A protein surface that mixes oily and polar side chains poses a double problem: a binder has to cover the hydrocarbon while repaying any polar group it cuts off from water. The target here, a bacterial nuclear transport factor 2 family protein, presents such a surface where a helix lies alongside several strands. The binder is a nanobody. None of these designs was made or tested, so every structure and outcome is computed rather than measured.

Target sequence: MASLKEAIEDLFNNRLLTAEEAVDRHFAPTFRQRVNGSWIDRASFLAAIVSLRASVDRVEVTVLDELSEGSRYAERHLIDLSKRDGKQLRQEVYVFAQRADDGRFGQIEETTLALGA

Starting nanobody: QVQLQESGGGLVQPGSSLRLSCAASGFTFSDYFMHWVRQAPGKGPEWVSIIRTDSSKANYATSVKGRFSISRDNPSKTLYLQMNSLRPEDSAVYYCARDNPDLVHLDPKELFKYRGQGTQVTVSS

In silico complex, binder last:
Amino acid sequence: MASLKEAIEDLFNNRLLTAEEAVDRHFAPTFRQRVNGSWIDRASFLAAIVSLRASVDRVEVTVLDELSEGSRYAERHLIDLSKRDGKQLRQEVYVFAQRADDGRFGQIEETTLALGA
Amino acid sequence: QVQLQESGGGLVQPGSSLRLSCAASGFTFSDYFMHWVRQAPGKGPEWVSIIRTDSSKANYATSVKGRFSISRDNPSKTLYLQMNSLRPEDSAVYYCARDNPDLVHLDPKELFKYRGQGTQVTVSS
Repeated sequence: MASLKEAIEDLFNNRLLTAEEAVDRHFAPTFRQRVNGSWIDRASFLAAIVSLRASVDRVEVTVLDELSEGSRYAERHLIDLSKRDGKQLRQEVYVFAQRADDGRFGQIEETTLALGA
Repeated sequence: QVQLQESGGGLVQPGSSLRLSCAASGFTFSDYFMHWVRQAPGKGPEWVSIIRTDSSKANYATSVKGRFSISRDNPSKTLYLQMNSLRPEDSAVYYCARDNPDLVHLDPKELFKYRGQGTQVTVSS
């Protein structure tokens, strides 16, 4: 089963995949995500990835904590985003996730902390 | 400032077609991906479609794929949504939205914050 870090690397760094292919590889058909208290469905998530791939050159994910038990998964990481316009952005991210039966992510809830503000 | 104005909505029967338009001003239209988003009464916003700056690729929500077609005309600064085979569940206010290139995470409030006042589509027999 792929980690969240591995999924993020396919979403942003693996340019051999389309955004649709990367999302299909890692996220179940019923996937939805909660970010800082607000839910988005799978289609909105895909649209956001399409948008971000156009503006982000690459990402680097540094895993700080990771836990797995059955279908439950948790990860805390730092993500560094290198934007195509030269900007560099950093966030600390806290994630609780639920895997679908096939091992893809079925649901993610996360909160983010911007660093360097 | 970003200004977006949707038009072309109306009351139609199931199976009908409609074409929505969105006039854009206050920004360089050809520099931005554009979206259609819809919202039914009592529900949260539902993303419908995105189109790239050069029309090279478009993506669609599963619920509309094969029935709706997004397009743009950069010289006239206009975004379109062709809606075919309309169903009652397509009834909503439809908004066009300019993409937010400063997005740094997937917060829905930031993803669609630049949108117009919308146009009503009602599909009923």

Numbering is sequential along each chain and follows no antibody scheme. Each candidate is built from and compared with the working design, the best one so far.

## Candidate 1: F33Y+H105T

In the starting nanobody, F33 of CDR1 rests against target V50 and A54, and H105 of CDR3 hydrogen-bonds to target Q91. Under F33Y+H105T, predicted affinity moves upward, and both changes are kept.

Y33 preserves the helix contacts. T105 settles against target T112, while the backbone of binder V104 takes over the bond to target Q91. The smaller side chain may let the loop sit closer, though neither change is tested alone.

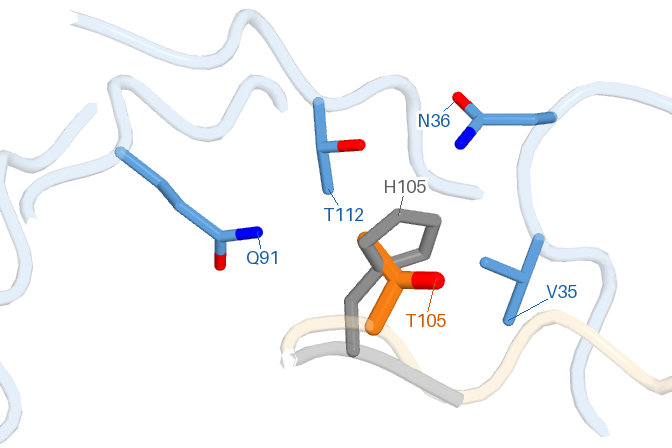
H105T near target V35, N36, Q91 and T112, with the old side chain gray, the new one orange and target residues blue. These views use one predicted model apiece and draw its polar contacts as dashes; the description keeps to bonds found in a majority of the models.

## Candidate 2: L103A+P108L

In CDR3, L103 leans on target L52, and P108 on target S38 and I40. The computed verdict on this pair is stabilizing for binding, and it joins the working design.

A103 bonds through its backbone to target K83, and L108 lies against target I40. Shedding bulk at one position and a rigid ring at the other may help the loop settle.

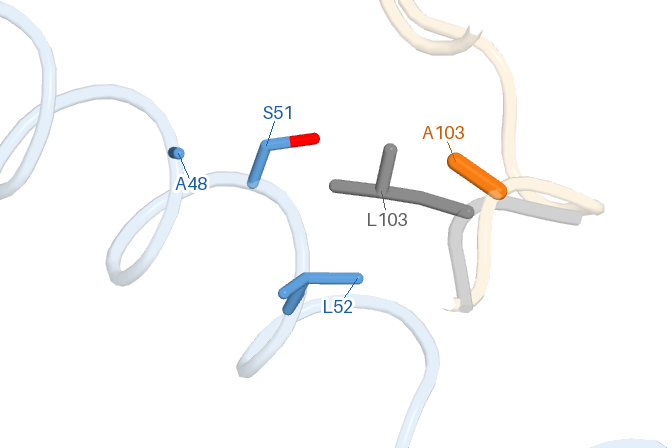
L103A beside target A48, S51 and L52.

## Candidate 3: L106T

L106 of CDR3 sits among target F45, A48 and L52. By the model's reckoning, the L106T variant is a much stronger binder than the working design, which it replaces.

T106 still meets target F45 and A48 and adds a hydrogen bond to target Q33. Binder K109 gains a bond to target S38, while binder V104 loses its hold on target L89 and Q91. Threonine probably suits this mixed spot by offering both a methyl and a hydroxyl.

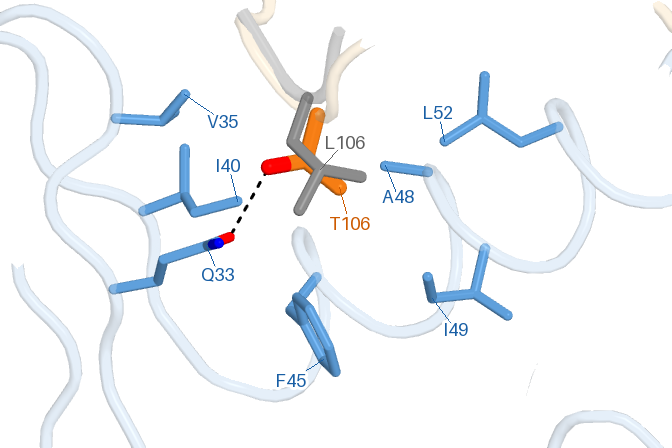
L106T among target Q33, F45, A48 and L52.

## Candidate 4: I50E

I50 of CDR2 presses against target V50. Under I50E, predicted affinity falls steeply, and the change is dropped.

The model cannot place this variant on the target reliably. A likely cause is the cost of stripping water from a carboxylate to set it against a nonpolar helix face.

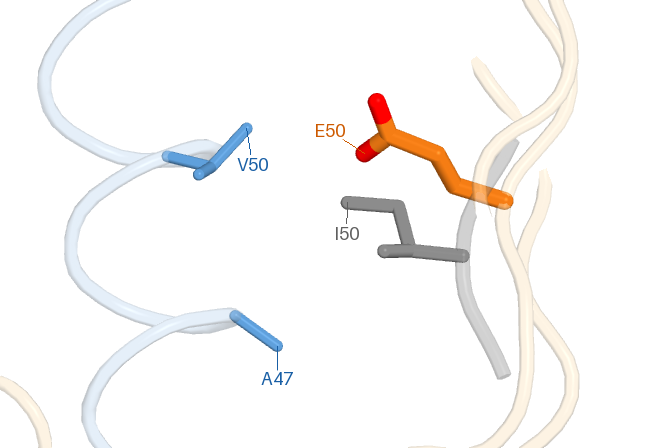
I50E facing target A47 and V50.

## Candidate 5: P101D+A103P

Both CDR3 residues bond through their backbones, P101 to target S55 and K83, and A103 to target K83. The pair is predicted to be strongly destabilizing for binding and is set aside.

D101 keeps the bond to target K83 but not S55, and P103 makes no lasting contact, although binder V104 gains contacts with target L52, L81 and Q91. Moving a proline along the loop plausibly distorts its backbone.

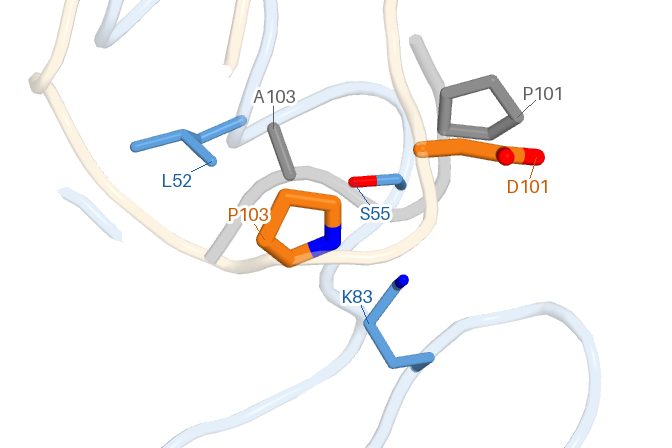
P101D+A103P near target L52, S55 and K83.

## Candidate 6: S30E+T106I

S30 of CDR1 has no consistent contact, whereas T106 bonds to target Q33 and touches target F45 and A48. The model rates this variant a far weaker binder, so the working design stands.

E30 is likewise unengaged. I106 spreads over target I40, F45, A48 and I49 but lacks the Q33 bond, and binder D99 and K109 lose contacts with target S51 and S38, respectively. Extra packing seems a poor trade for the hydroxyl, though S30E may contribute.

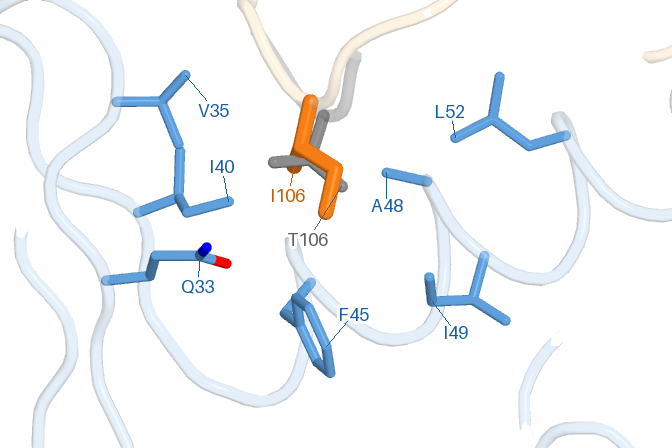
T106I among target Q33, I40, F45, A48 and I49.

## Candidate 7: N59S

N59 of CDR2 only grazes target E20, L46 and V50. Under N59S, modelled affinity drops sharply, and asparagine stays.

S59 retains just a faint contact with target E20. The shorter side chain may lack reach, but such light contacts do not explain so large a loss.

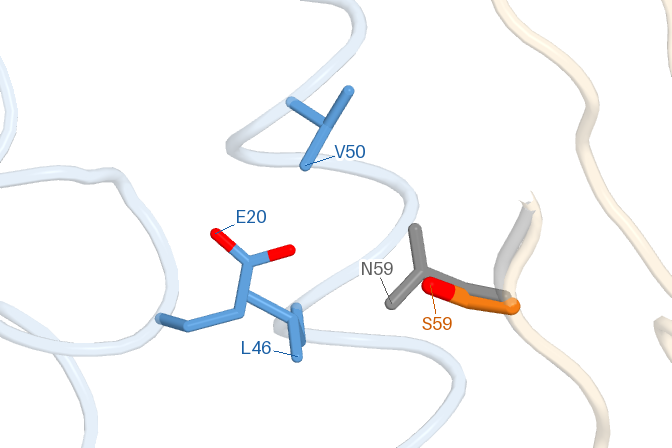
N59S near target E20, L46 and V50.

## Candidate 8: P101D+D107S

The backbone of P101 bonds to target S55 and K83, while D107, also in CDR3, brushes target V35 and N36. The computed verdict is strongly destabilizing for binding, and neither change is kept.

D101 again loses target S55, S107 skims target V35, and binder K109 loses target S38. Both candidates carrying P101D fare badly, which suggests that the proline shapes the loop, although it is never changed alone.

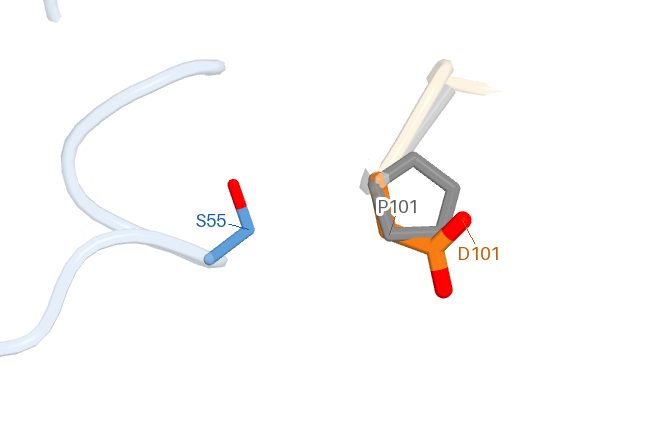
P101D beside target S55.

## Candidate 9: A103V+T106A

A103 makes a backbone bond to target K83, and T106 engages target Q33, F45 and A48. By the model's reckoning, this variant binds much more weakly, and it is discarded.

V103 keeps its bond and reaches target L52, but A106 makes only glancing contacts, and binder P101 loses target S55. Removing threonine's hydroxyl and methyl is a plausible cause, though valine may also shift the loop.

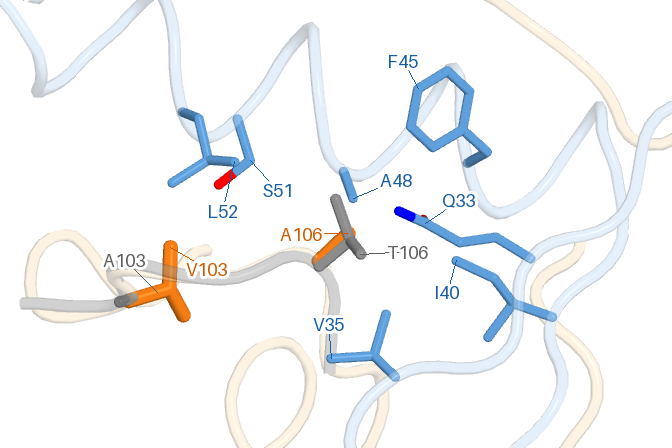
A103V+T106A near target Q33, F45, A48 and L52.

## Candidate 10: D102R+T106K

D102 of CDR3 forms a salt bridge with target K87, and T106 lies against target Q33, F45 and A48. Under D102R+T106K, predicted affinity plunges, leaving the working design unchanged.

No dependable binding geometry emerges. Arginine would face a like charge, and lysine would crowd a largely nonpolar spot, so either could be responsible.

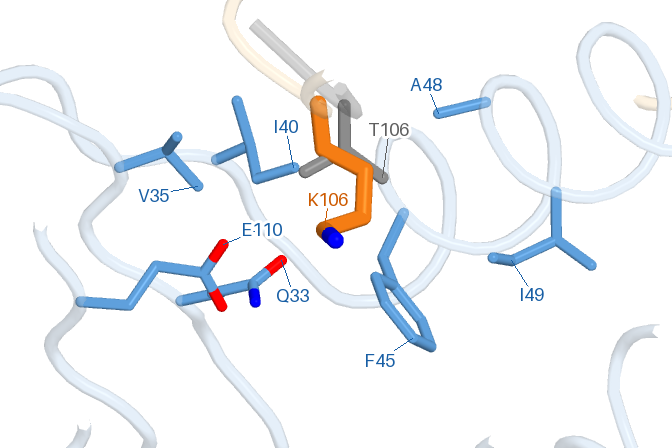
T106K among target Q33, F45, A48 and E110.

## Candidate 11: V104T+F112L

In CDR3, V104 lies loosely near target L52, L81, K83, L89 and Q91, while F112 has no persistent target contact. The pair is computed to be stabilizing for binding and is carried forward.

T104 hydrogen-bonds to target Q91. L112 stays unengaged, but its neighbour L111 now reaches target L52. A hydroxyl on a valine-sized side chain probably helps, though an indirect effect of F112L cannot be excluded.

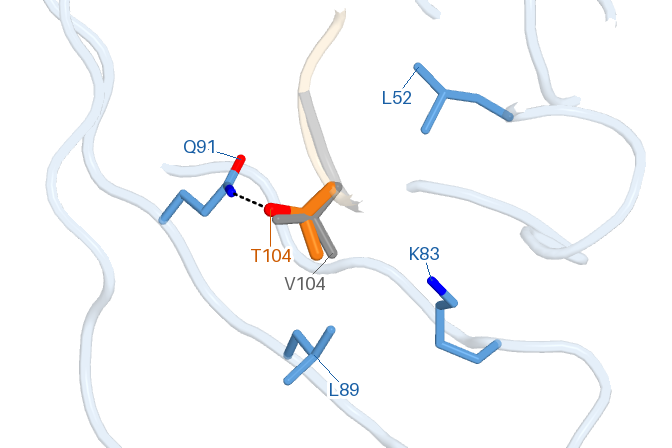
V104T near target L52, K83, L89 and Q91.

## Candidate 12: I50S

Binder I50 still rests on target V50. The model makes the I50S variant a far weaker binder, so isoleucine is retained.

S50 scarcely reaches target A47. Binder Y33 loses target V50, and binder N59 loses the bond it has by now formed with target E20. Since neutral serine fares badly, as glutamate does, the position appears to need nonpolar bulk.

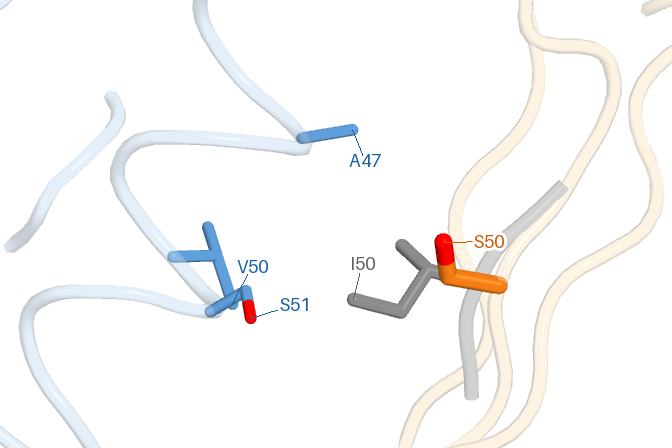
I50S facing target A47, V50 and S51.

## Candidate 13: T104I+T106L

T104 bonds to target Q91, and T106 bonds to target Q33 while touching target F45 and A48. With these changes, expected affinity moves far downward, and both threonines stay.

I104 nestles against target I79, L81, L89 and Q91, and L106 against target I40 and S44. The hydroxyl bonds vanish, as do bonds from binder N59 and P101 to target E20 and S55, respectively. Added hydrocarbon apparently cannot replace polar anchors that position the loop.

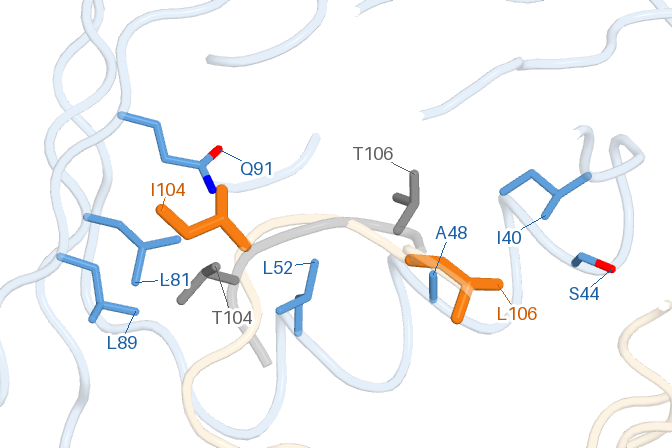
T104I+T106L among target I40, S44, L81, L89 and Q91.

## Candidate 14: R52L

R52 of CDR2 has only marginal contact with target E20 and V50. The predicted verdict on R52L is strongly destabilizing for binding, and arginine remains.

The new leucine just brushes target V50, while target E20 loses its salt bridge with binder K57 and its hydrogen bond with binder N59. Arginine may support this polar cluster through its charge or by organizing CDR2.

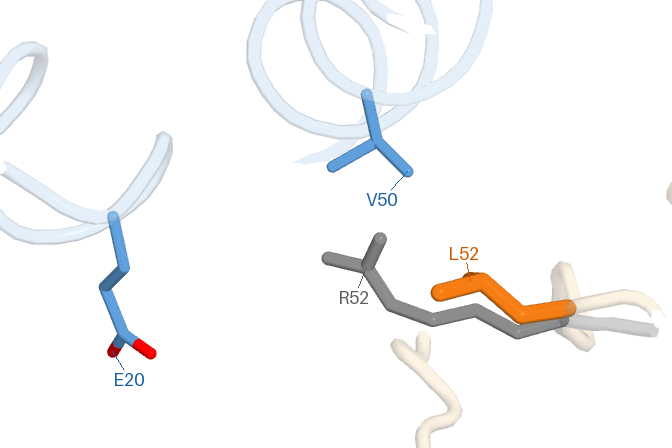
R52L near target E20 and V50.

## Candidate 15: D107E+L111E

In CDR3, D107 now lies against target V35, and L111 covers target A48 and L52. By the model's reckoning, this variant is a much weaker binder, and it is not adopted.

Its placement on the target is too uncertain to assign contacts. Putting a charge on the oily helix at position 111 seems the likelier cause, but the changes are not separated.

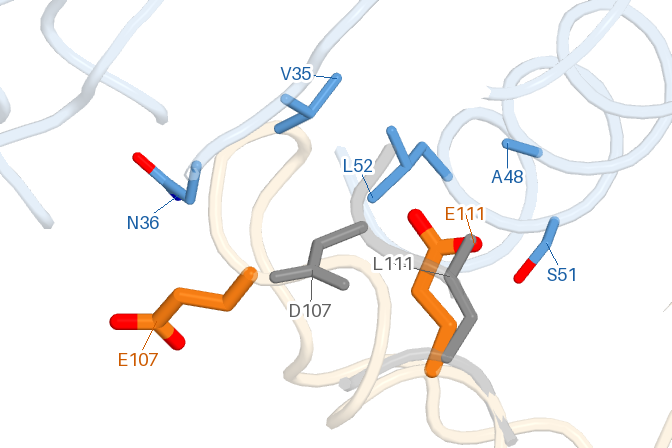
D107E+L111E laid onto the earlier design's pose, near target V35, N36, A48 and L52.

## The resulting design

The best design overall is candidate 11, which carries F33Y+L103A+V104T+H105T+L106T+P108L+F112L. It is predicted to bind far better than the start, with a confidently modelled interface.

Final sequence: QVQLQESGGGLVQPGSSLRLSCAASGFTFSDYYMHWVRQAPGKGPEWVSIIRTDSSKANYATSVKGRFSISRDNPSKTLYLQMNSLRPEDSAVYYCARDNPDATTTDLKELLKYRGQGTQVTVSS

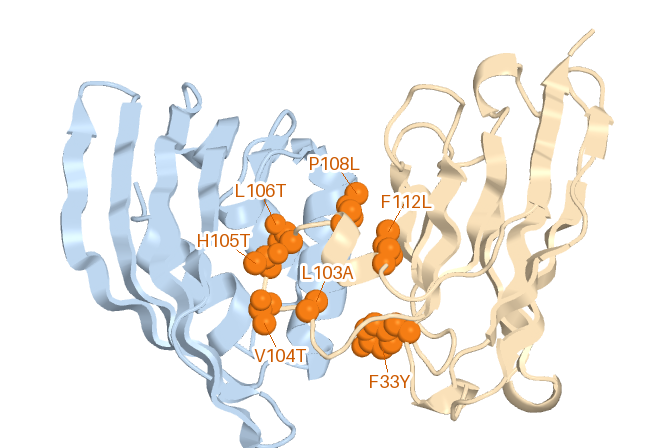
The whole final complex, with the target pale blue, the binder pale orange and side chains that differ from the start as orange spheres.

## What this target wants

Along the target helix, the predictions favor nonpolar cover: binder I50 and Y33 over target V50, and binder L111 over target A48 and L52. Framework W47, never varied, covers target A43, S44 and A47.

Toward the strands, they favor small hydroxyl-bearing side chains. The clearest case is binder T106 with target Q33, followed by binder T104 with target Q91. Binder P101 and A103 present backbone groups to target K83. Around the edge, complementary partners are preferred: binder D102 for target K87, binder K109 for target S38, and binder K57 and N59, with R52 nearby, for target E20.

The predictions disfavor charge or lost bulk against the oily helix, exchanging the threonines at 104 and 106 for hydrocarbon, and relocating the proline at 101. They also advise against treating lightly touching residues, such as binder R52 and N59, as free to change.